Designing a nanobody against an LprI-like protein

The target is the lysozyme inhibitor LprI-like N-terminal domain-containing protein from Vitreoscilla: MKFTSVWFIGALMTISAVAYTQPTYDPECYAKAQYAQDAQRCNQIRHQHFDRILNQSYQALLKKQSKTGQKSLRQIQRAWLQERDDVCHELVAKAVVSAGQIGDACFADWTEERALTMRVWLQKNKRF

The starting nanobody, numbered sequentially along its chain, is: QVQLVESGGGSVQAGGSLRLSCAASGSISDIRIMGWFRQAPGKEREGVAALRRKYGVAYYANSVKGRFTVSLDNAKNTVYLQMNSLKPEDTALYYCAAVREAVGRPLDPNDYDYWGQGTQVTVSA

Here is the predicted structure of the unmutated complex.
């Protein structure tokens, strides 16, 4: 049976009273990378950046939904989170080398794509 | 400006196989998901299978799991539906569809923007 843990978007704590910022994602991060650990760092920062955008867009989209639409959107987003986790963990499990880099890239790629999709749903006032 | 052309439909006896093709052309570089849908007489259009191009992730309706396989030839921009162990209940007009945005419901026809004309599949008992 699927895991019972619920991942809320933004499960990583951003404490609102904390003035310290997480690293800002630079789109040129990969072009500046010289070593494998630099590219892995780029993936981690990119994942965190788009996780924030995804959570902001998701909350904004929920506010535009009816009560029934909110239920549908929450179910859809929970299913997507599980799908991302399943796909990315399977890639890691199959990796012979560089499992951490493969996993970080997978999570960053999936999260970026979803965040951009949710921005489009916001722009189109999509109802769920 | 996306065109989808299905082919490979036809008539077979139950237990037989067919392979459908969907060739995509036009402004297709940012198509993220391609899917197969079907509509039998008197029924609503339903999702059959879909393929997310990034990472090659496939989705299947429960009624076709283990019998149907979706795949993609990136060089030809063609998605295929291999249909094995066909049943009379698989008789329908089969449509190819595509969407630029990632969707949360890959098998929901309402999430797709571009559609082909359809190809008929008929499975006799």
């Amino acid at each position: 049976m699927k895991f019972t843990s619920v991942w809320f978007i933004g499960a990583l704590m951003t404490i609102s009273a904390v003035a310290y910022t997480q690293p800002t994602y630079d789109p040129e991060c990969y072009a500046k990378a010289q070593y494998a650990q630099d590219a892995q760092r780029c993936n981690q920062i990119r994942h965190q950046h788009f996780d924030r955008i995804l959570n902001q867009s998701y909350q904004a989209l929920l506010k535009k939904q009816s009560k029934t639409g909110q239920k549908s959107l929450r179910q859809i987003q929970r299913a997507w989170l599980q799908e991302r986790d399943d796909v990315c963990h399977e890639l890691v499990a199959k990796a012979v080398v560089s499992a951490g880099q493969i996993g970080d890239a997978c999570f960053a790629d999936w999260t970026e794509e979803r965040a951009l999709t949710m921005r489009v749903w916001l722009q189109k006032n999509k109802r769920f | 400006q996306v065109q989808l052309v299905e082919s490979g439909g036809g008539s077979v006896q139950a237990g037989g196989s067919l392979r459908l093709s969907c060739a995509a052309s036009g402004s297709i570089s940012d198509i993220r998901i391609m899917g197969w849908f079907r509509q039998a007489p008197g029924k609503e259009r339903e999702g059959v299978a879909a393929l997310r191009r990034k990472y090659g992730v496939a989705y299947y309706a429960n009624s076709v799991k283990g019998r149907f396989t979706v795949s993609l030839d990136n060089a030809k921009n063609t998605v295929y539906l291999q249909m094995n162990s066909l049943k009379p209940e698989d008789t329908a007009l089969y449509y190819c569809a595509a969407v630029r945005e990632a969707v949360g419901r890959p098998l929901d026809p309402n999430d797709y923007d571009y559609w082909g004309q359809g190809t008929q599949v008929t499975v006799s008992a």

All structures and effects described here are a model's predictions, unverified by measurement.

Round 1. We begin with Tyr55Thr + Arg105Tyr, in the binder's CDR2 and CDR3. The starting design has no reliable placement on the target, so neither old residue has known partners. The predicted verdict is an impaired binder. The variant cannot be placed either, leaving no contacts to explain the decline, and the starting design remains the baseline.

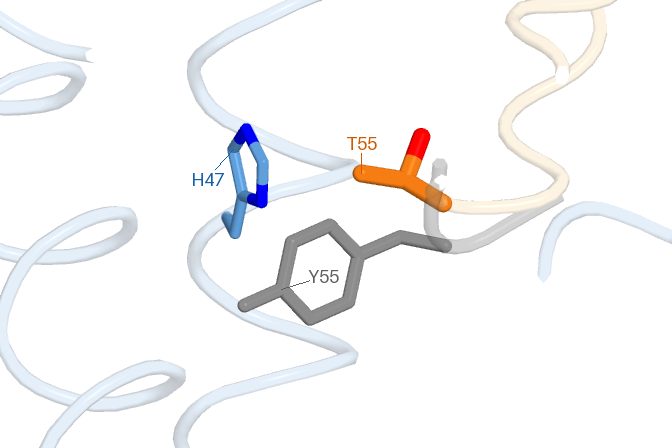
Tyr55Thr near target His47, with the old binder laid onto the new pose, the old side chain gray, the new one orange and target residues blue. These views use one predicted model apiece and draw its polar contacts as dashes; the text counts only contacts that most of the models share.

Round 2. Lys54Arg + Ala102Gly changes CDR2 and CDR3, again at positions without known partners. The pair greatly strengthens predicted binding and becomes the baseline. A defined interface appears: Arg54 lies against target Asp109 and forms a salt bridge with it, while the Gly102 backbone hydrogen-bonds to target Thr117. Arginine offers a broad charged group and glycine may let the loop approach closely, but their contributions cannot be separated.

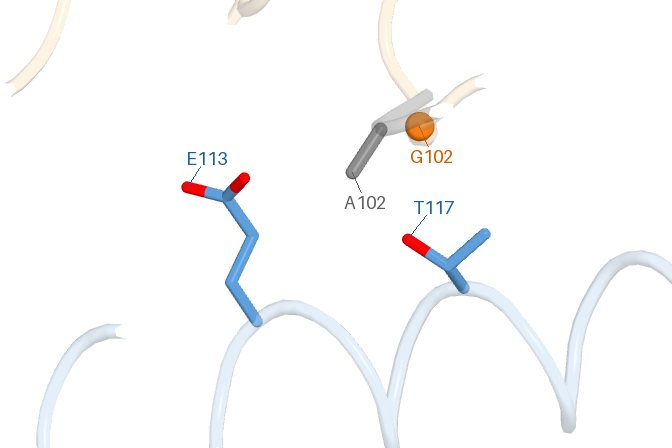
Ala102Gly beside target Glu113 and Thr117.

Round 3. Val103Leu + Pro106Tyr alters CDR3, where Val103 makes a backbone hydrogen bond to target Arg114 and Pro106 has no consistent partner. All told, the variant is expected to bind much more weakly and is dropped. Leu103 trades the hydrogen bond for packing against target Trp121, Lys126 and Phe128, and Tyr106 touches and hydrogen-bonds to target Glu83. Elsewhere two salt bridges form, but binder Arg52 and Tyr59 lose Glu83, and Val57 loses target Trp110. The loops may have shifted unfavorably.

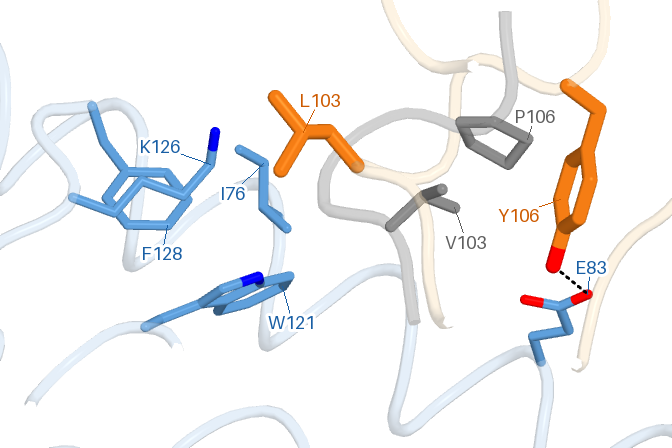
Val103Leu + Pro106Tyr with target Ile76, Glu83, Trp121, Lys126 and Phe128.

Round 4. Glu101Val + Pro106Tyr pairs the same tyrosine with another CDR3 replacement. Glu101 rests on target Thr117 and Val120 and forms a salt bridge with Lys124. The computed verdict is an improved binder, our new baseline. Val101 keeps the packing without the charge, and Tyr106 again bonds to target Glu83, although binder Tyr59 loses its packing there and Arg54 its packing on target Asp109. Tyr106 is evidently tolerated, which casts suspicion on Leu103 in round 3.

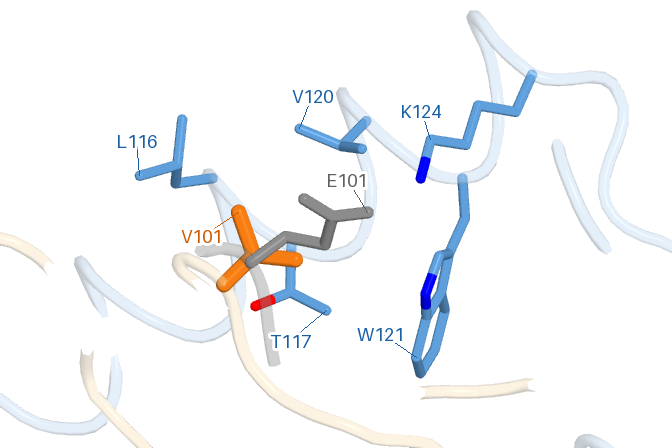
Glu101Val among target Leu116, Thr117, Val120, Trp121 and Lys124.

Round 5. Gly104Val + Asp111Tyr changes a CDR3 glycine that grazes target Ile76 and Trp121, and an aspartate paired with target Lys126. This greatly weakens modelled binding, so the baseline stands. Val104 packs against Ile76 and Trp121, but Tyr111 meets Lys126 without a complementary charge. Binder Arg52 also loses its salt bridge to target Glu83, and Arg105 leaves target Ser72 and Ile76. Lost charge pairing or crowding by valine could be responsible.

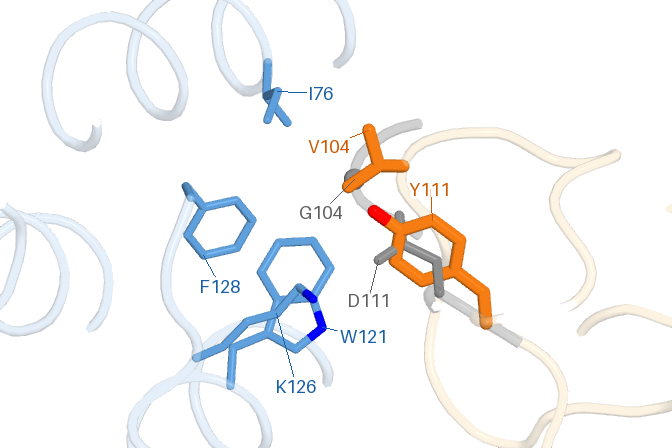
Gly104Val + Asp111Tyr with target Ile76, Trp121, Lys126 and Phe128.

Round 6. Val99Thr + Gly104Ala revisits that glycine, along with a CDR3 valine that makes no lasting target contact. Overall, the variant is predicted to bind more strongly and becomes the baseline. Thr99 stays off the interface, while Ala104 nestles against target Ile76, Trp121 and Phe128. Binder Tyr59 regains packing on target Glu83, and Arg105 loses its hydrogen bond to target Ser72. A methyl group plausibly suits this hydrophobic patch, though Thr99 may help indirectly.

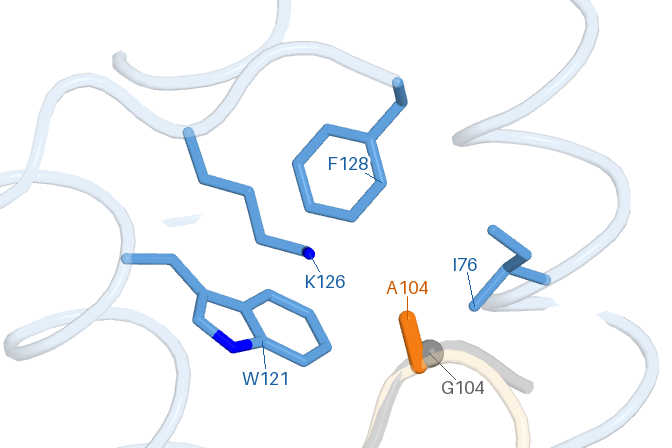
Gly104Ala beside target Ile76, Trp121, Lys126 and Phe128.

Round 7. Arg54His + Gly102Asn replaces the binder residues that hold target Asp109 by a salt bridge and Thr117 by a backbone hydrogen bond. The predicted verdict is a severely impaired binder, and we keep the baseline. No reliable pose remains. Histidine is shorter than arginine and mostly neutral, and asparagine adds bulk close to the target helix, so either could be the cause.

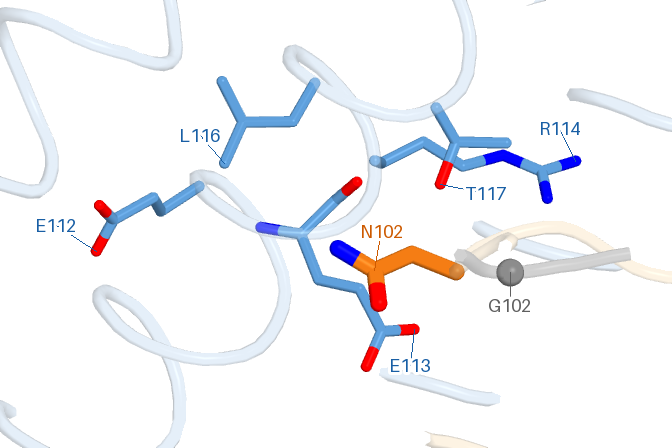
Gly102Asn near target Glu113, Arg114 and Thr117, with the variant laid onto the baseline's pose.

Round 8. Val103Met + Tyr106Phe tests the CDR3 residues that hydrogen-bond to target Arg114 and Glu83. The pair weakens predicted binding and is set aside. Met103 preserves the backbone bond, but Phe106, lacking a hydroxyl, no longer holds Glu83. Binder Arg52 also comes near the like charge of target Arg114, and binder Asp113 loses its salt bridge to target Lys124. The missing hydroxyl is a plausible cause, although methionine may contribute.

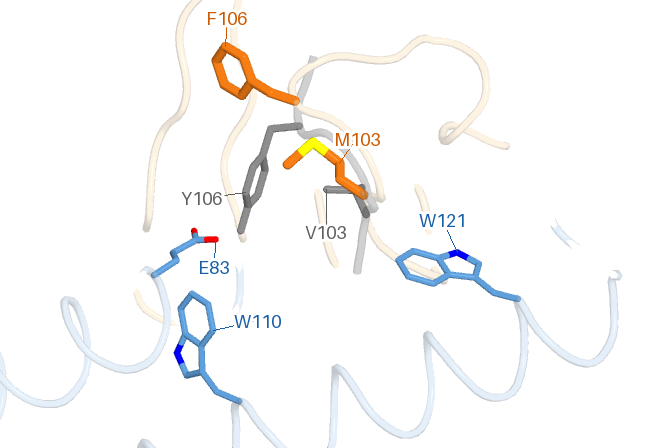
Val103Met + Tyr106Phe with target Glu83, Trp110 and Trp121.

Round 9. Val57Tyr + Tyr106Ile changes a CDR2 valine resting on target Val87 and the tyrosine bonded to target Glu83. Taken together, the replacements are expected to give much weaker binding and are not kept. Tyr57 reaches target Glu90 as well as Val87, but Ile106 finds no stable partner, and binder Asp113 again loses Lys124. As with phenylalanine, a nonpolar side chain at 106 seems poorly matched to a carboxylate.

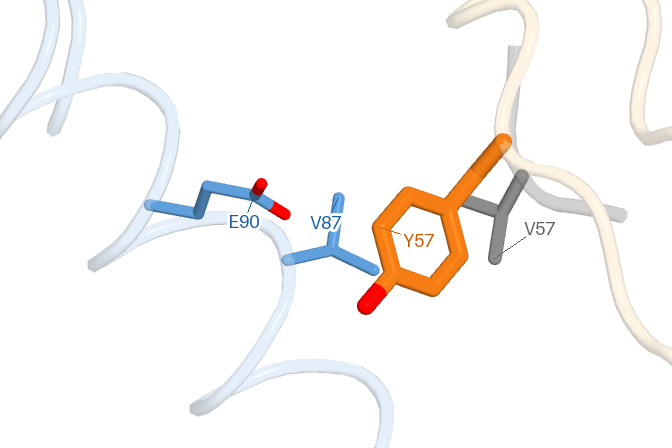
Val57Tyr beside target Val87 and Glu90.

Round 10. Val57Ile + Ala104Trp enlarges two binder residues, one touching target Val87 and the other target Ile76, Trp121 and Phe128. The computed verdict is a greatly impaired binder, so the baseline holds. Both keep their partners, with Ile57 adding target Trp110 and Trp104 adding Lys126, while binder Tyr55 loses Val87. More contact need not mean a better fit: the extra bulk may displace neighbors.

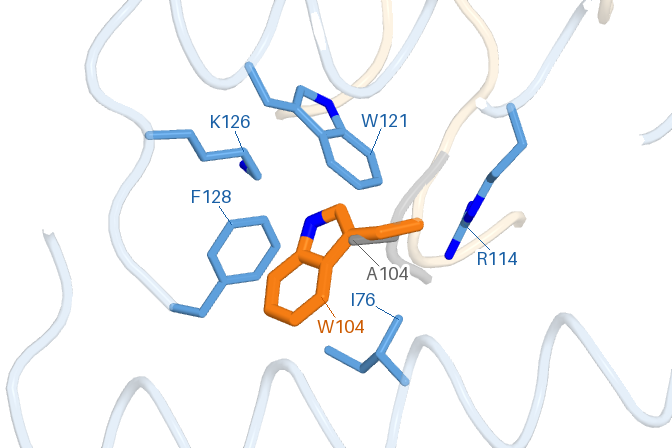
Ala104Trp among target Ile76, Arg114, Trp121, Lys126 and Phe128.

Round 11. Arg52Ser + Asp111Tyr removes two binder charges. Arg52, in CDR2, bridges target Glu83 and Glu113 and lies on Trp110, while Asp111 pairs with target Lys126. The change sharply weakens modelled binding and is discarded. The variant has no dependable placement. Tyr111 still allowed one in round 5, suggesting that the loss of arginine's reach and charge matters here.

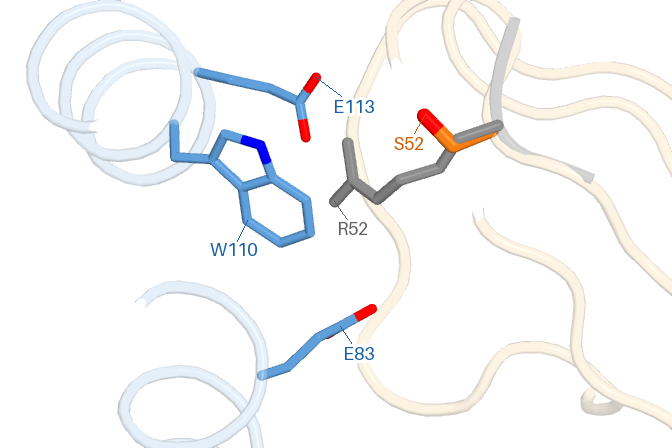
Arg52Ser near target Glu83, Trp110 and Glu113, with the variant laid onto the baseline's pose.

Round 12. Arg54Leu + Tyr55Ile alters CDR2 neighbors that both engage target Asp109, by a salt bridge and a hydrogen bond respectively. Tyr55 also packs against target Val87, Leu91, Cys106 and Trp110. All told, the variant is predicted to bind far more weakly, and the baseline stays. The pose becomes uncertain, probably because aliphatic side chains cannot satisfy Asp109 and isoleucine covers less surface than the ring.

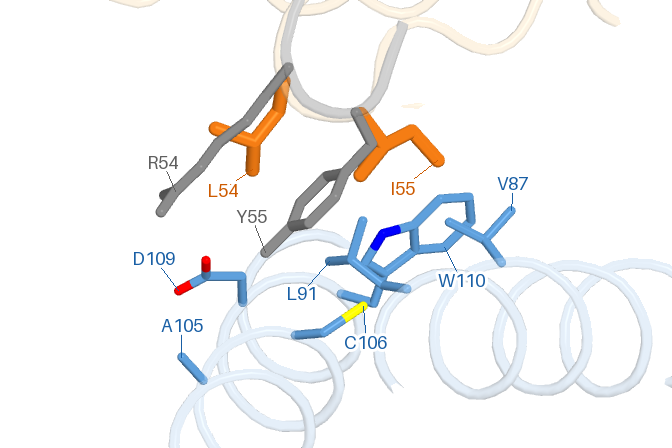
Arg54Leu + Tyr55Ile near target Val87, Leu91, Cys106, Asp109 and Trp110, with the variant laid onto the baseline's pose.

Round 13. Arg32Asn + Gly102Tyr replaces a CDR1 arginine salt-bridged to target Glu113 and the glycine bonded to target Thr117. The predicted verdict is a much poorer binder, which we leave behind. Asn32 loses touch with the target. Tyr102 packs against Glu113 and Thr117 and hydrogen-bonds to Glu113, which binder Arg54 now also pairs with. These gains apparently cannot offset losing Arg32, the Thr117 backbone bond and binder Asp113's bridge to target Lys124.

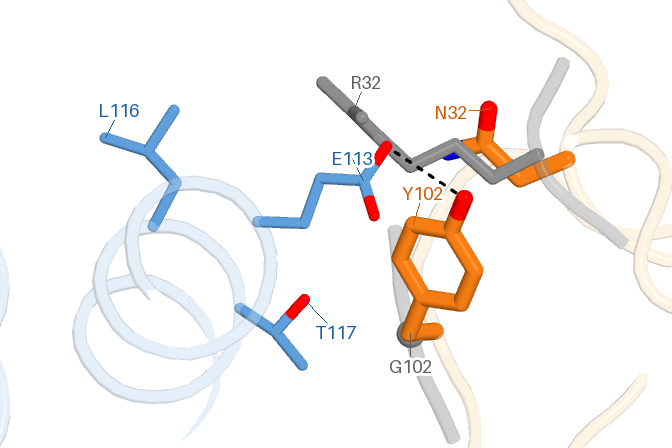
Arg32Asn + Gly102Tyr with target Glu113, Leu116 and Thr117.

Round 14. Gly102Ala + Asp111Arg restores the binder's original alanine at the Thr117 contact and reverses the charge facing target Lys126. This greatly weakens predicted binding, leaving the baseline in place. No trustworthy pose emerges. Repulsion between Arg111 and Lys126 is a likely factor, and the added methyl may contribute.

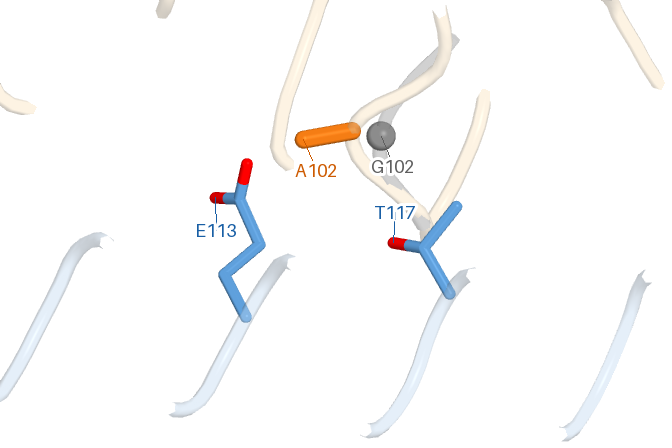
Gly102Ala near target Glu113 and Thr117, with the variant laid onto the baseline's pose.

Round 15. Gly102Lys + Asp111Arg puts positive charges at the same two binder positions, which contact target Thr117 and Lys126. On balance, the variant is expected to bind far more weakly and is dropped. It too cannot be placed reliably. Since Arg111 is shared with round 14, we learn little about lysine itself.

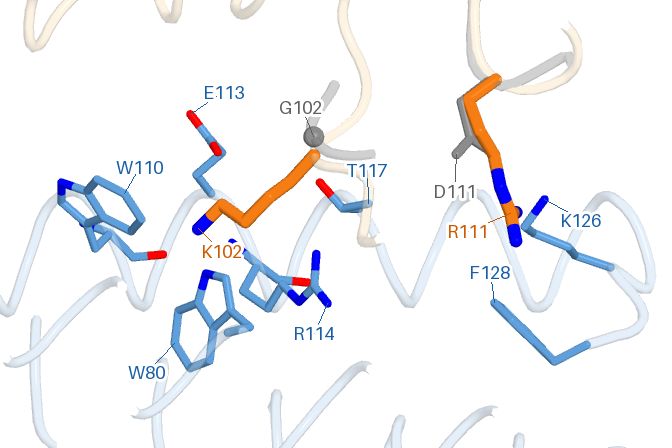
Gly102Lys + Asp111Arg near target Glu113, Arg114, Thr117 and Lys126, with the variant laid onto the baseline's pose.

Round 16. Arg32Tyr + Gly102Ala returns to the binder residues that engage target Glu113 and Thr117. The computed verdict is a heavily impaired binder, and the baseline is unchanged. Tyr32 touches Glu113 without a salt bridge, Ala102 packs against both residues and keeps the backbone bond, and binder Asp113 loses target Lys124. Alanine can therefore fit, implicating Arg111 in round 14's lost pose. Here, the missing charge or the tighter fit could explain the decline.

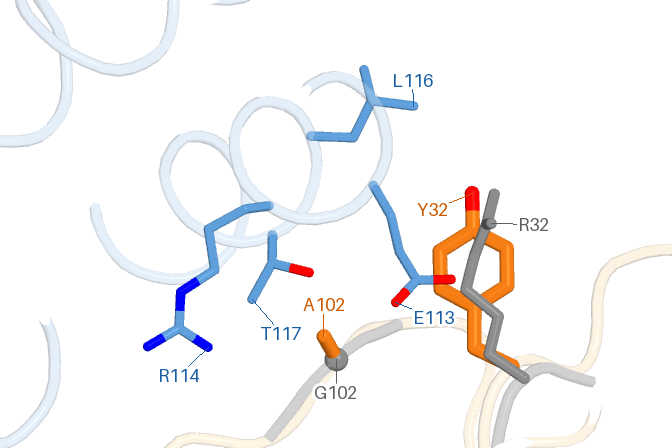
Arg32Tyr + Gly102Ala with target Glu113, Arg114, Leu116 and Thr117.

Round 17. Val103Thr + Tyr106Arg changes the CDR3 residues bonded to target Arg114 and Glu83. The pair leaves predicted binding about the same, so we retain the baseline. Thr103 keeps the backbone bond, and Arg106 forms a salt bridge with Glu83. Binder Arg32 exchanges its salt bridge for hydrogen bonds to the target's Glu113 backbone and Thr117. Arginine seems able to stand in for tyrosine as a polar partner for Glu83.

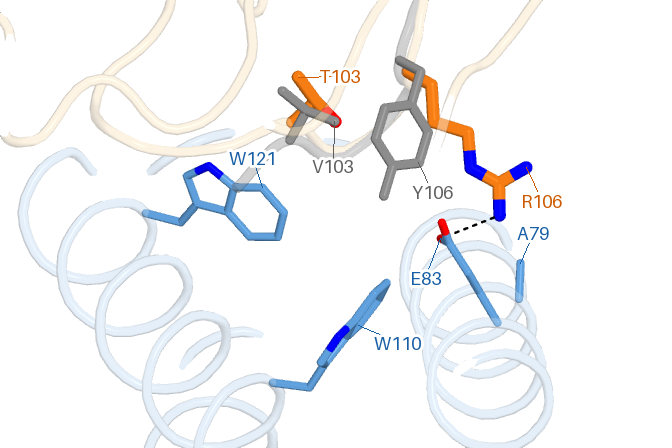
Val103Thr + Tyr106Arg with target Ala79, Glu83, Trp110 and Trp121.

The best design comes from round 6 and carries Lys54Arg + Val99Thr + Glu101Val + Ala102Gly + Gly104Ala + Pro106Tyr. It has a confidently modelled interface and is predicted to bind far more strongly than the start.

Its sequence is: QVQLVESGGGSVQAGGSLRLSCAASGSISDIRIMGWFRQAPGKEREGVAALRRRYGVAYYANSVKGRFTVSLDNAKNTVYLQMNSLKPEDTALYYCAATRVGVARYLDPNDYDYWGQGTQVTVSA

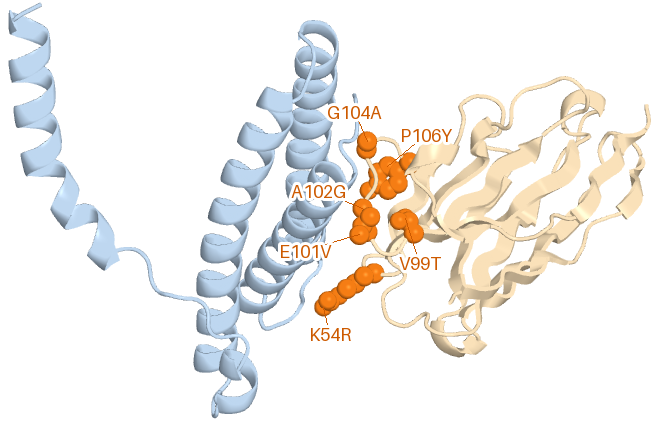
The final complex, with the target pale blue, the binder pale orange and side chains that differ from the start as orange spheres.

What does this target want from a binder? Every replacement came in a pair, so single-position lessons are inferences. The predictions favor charge matching across its largely helical face: binder Arg32, Arg52 and Arg54 against target Glu113, Glu83 and Asp109, and binder Asp111 and Asp113 against target Lys126 and Lys124. They also favor hydrogen-bonding side chains near these acids, with binder Tyr59 and either tyrosine or arginine at 106 meeting Glu83. Binder Tyr55 bonds to Asp109 while covering target Val87, Leu91 and Trp110.

Elsewhere the predictions favor compact binder residues: valine at 57 and 101, glycine at 102 and valine or threonine at 103, the last two positions bonding through their backbones to target Thr117 and Arg114. Alanine at 104 suits the target's Ile76, Trp121 and Phe128 patch. The changes to avoid are removing the binder's interface arginines, neutralizing or reversing Asp111, placing a purely nonpolar residue at 106, and adding bulk at 57 or 102 through 104 merely to gain contact.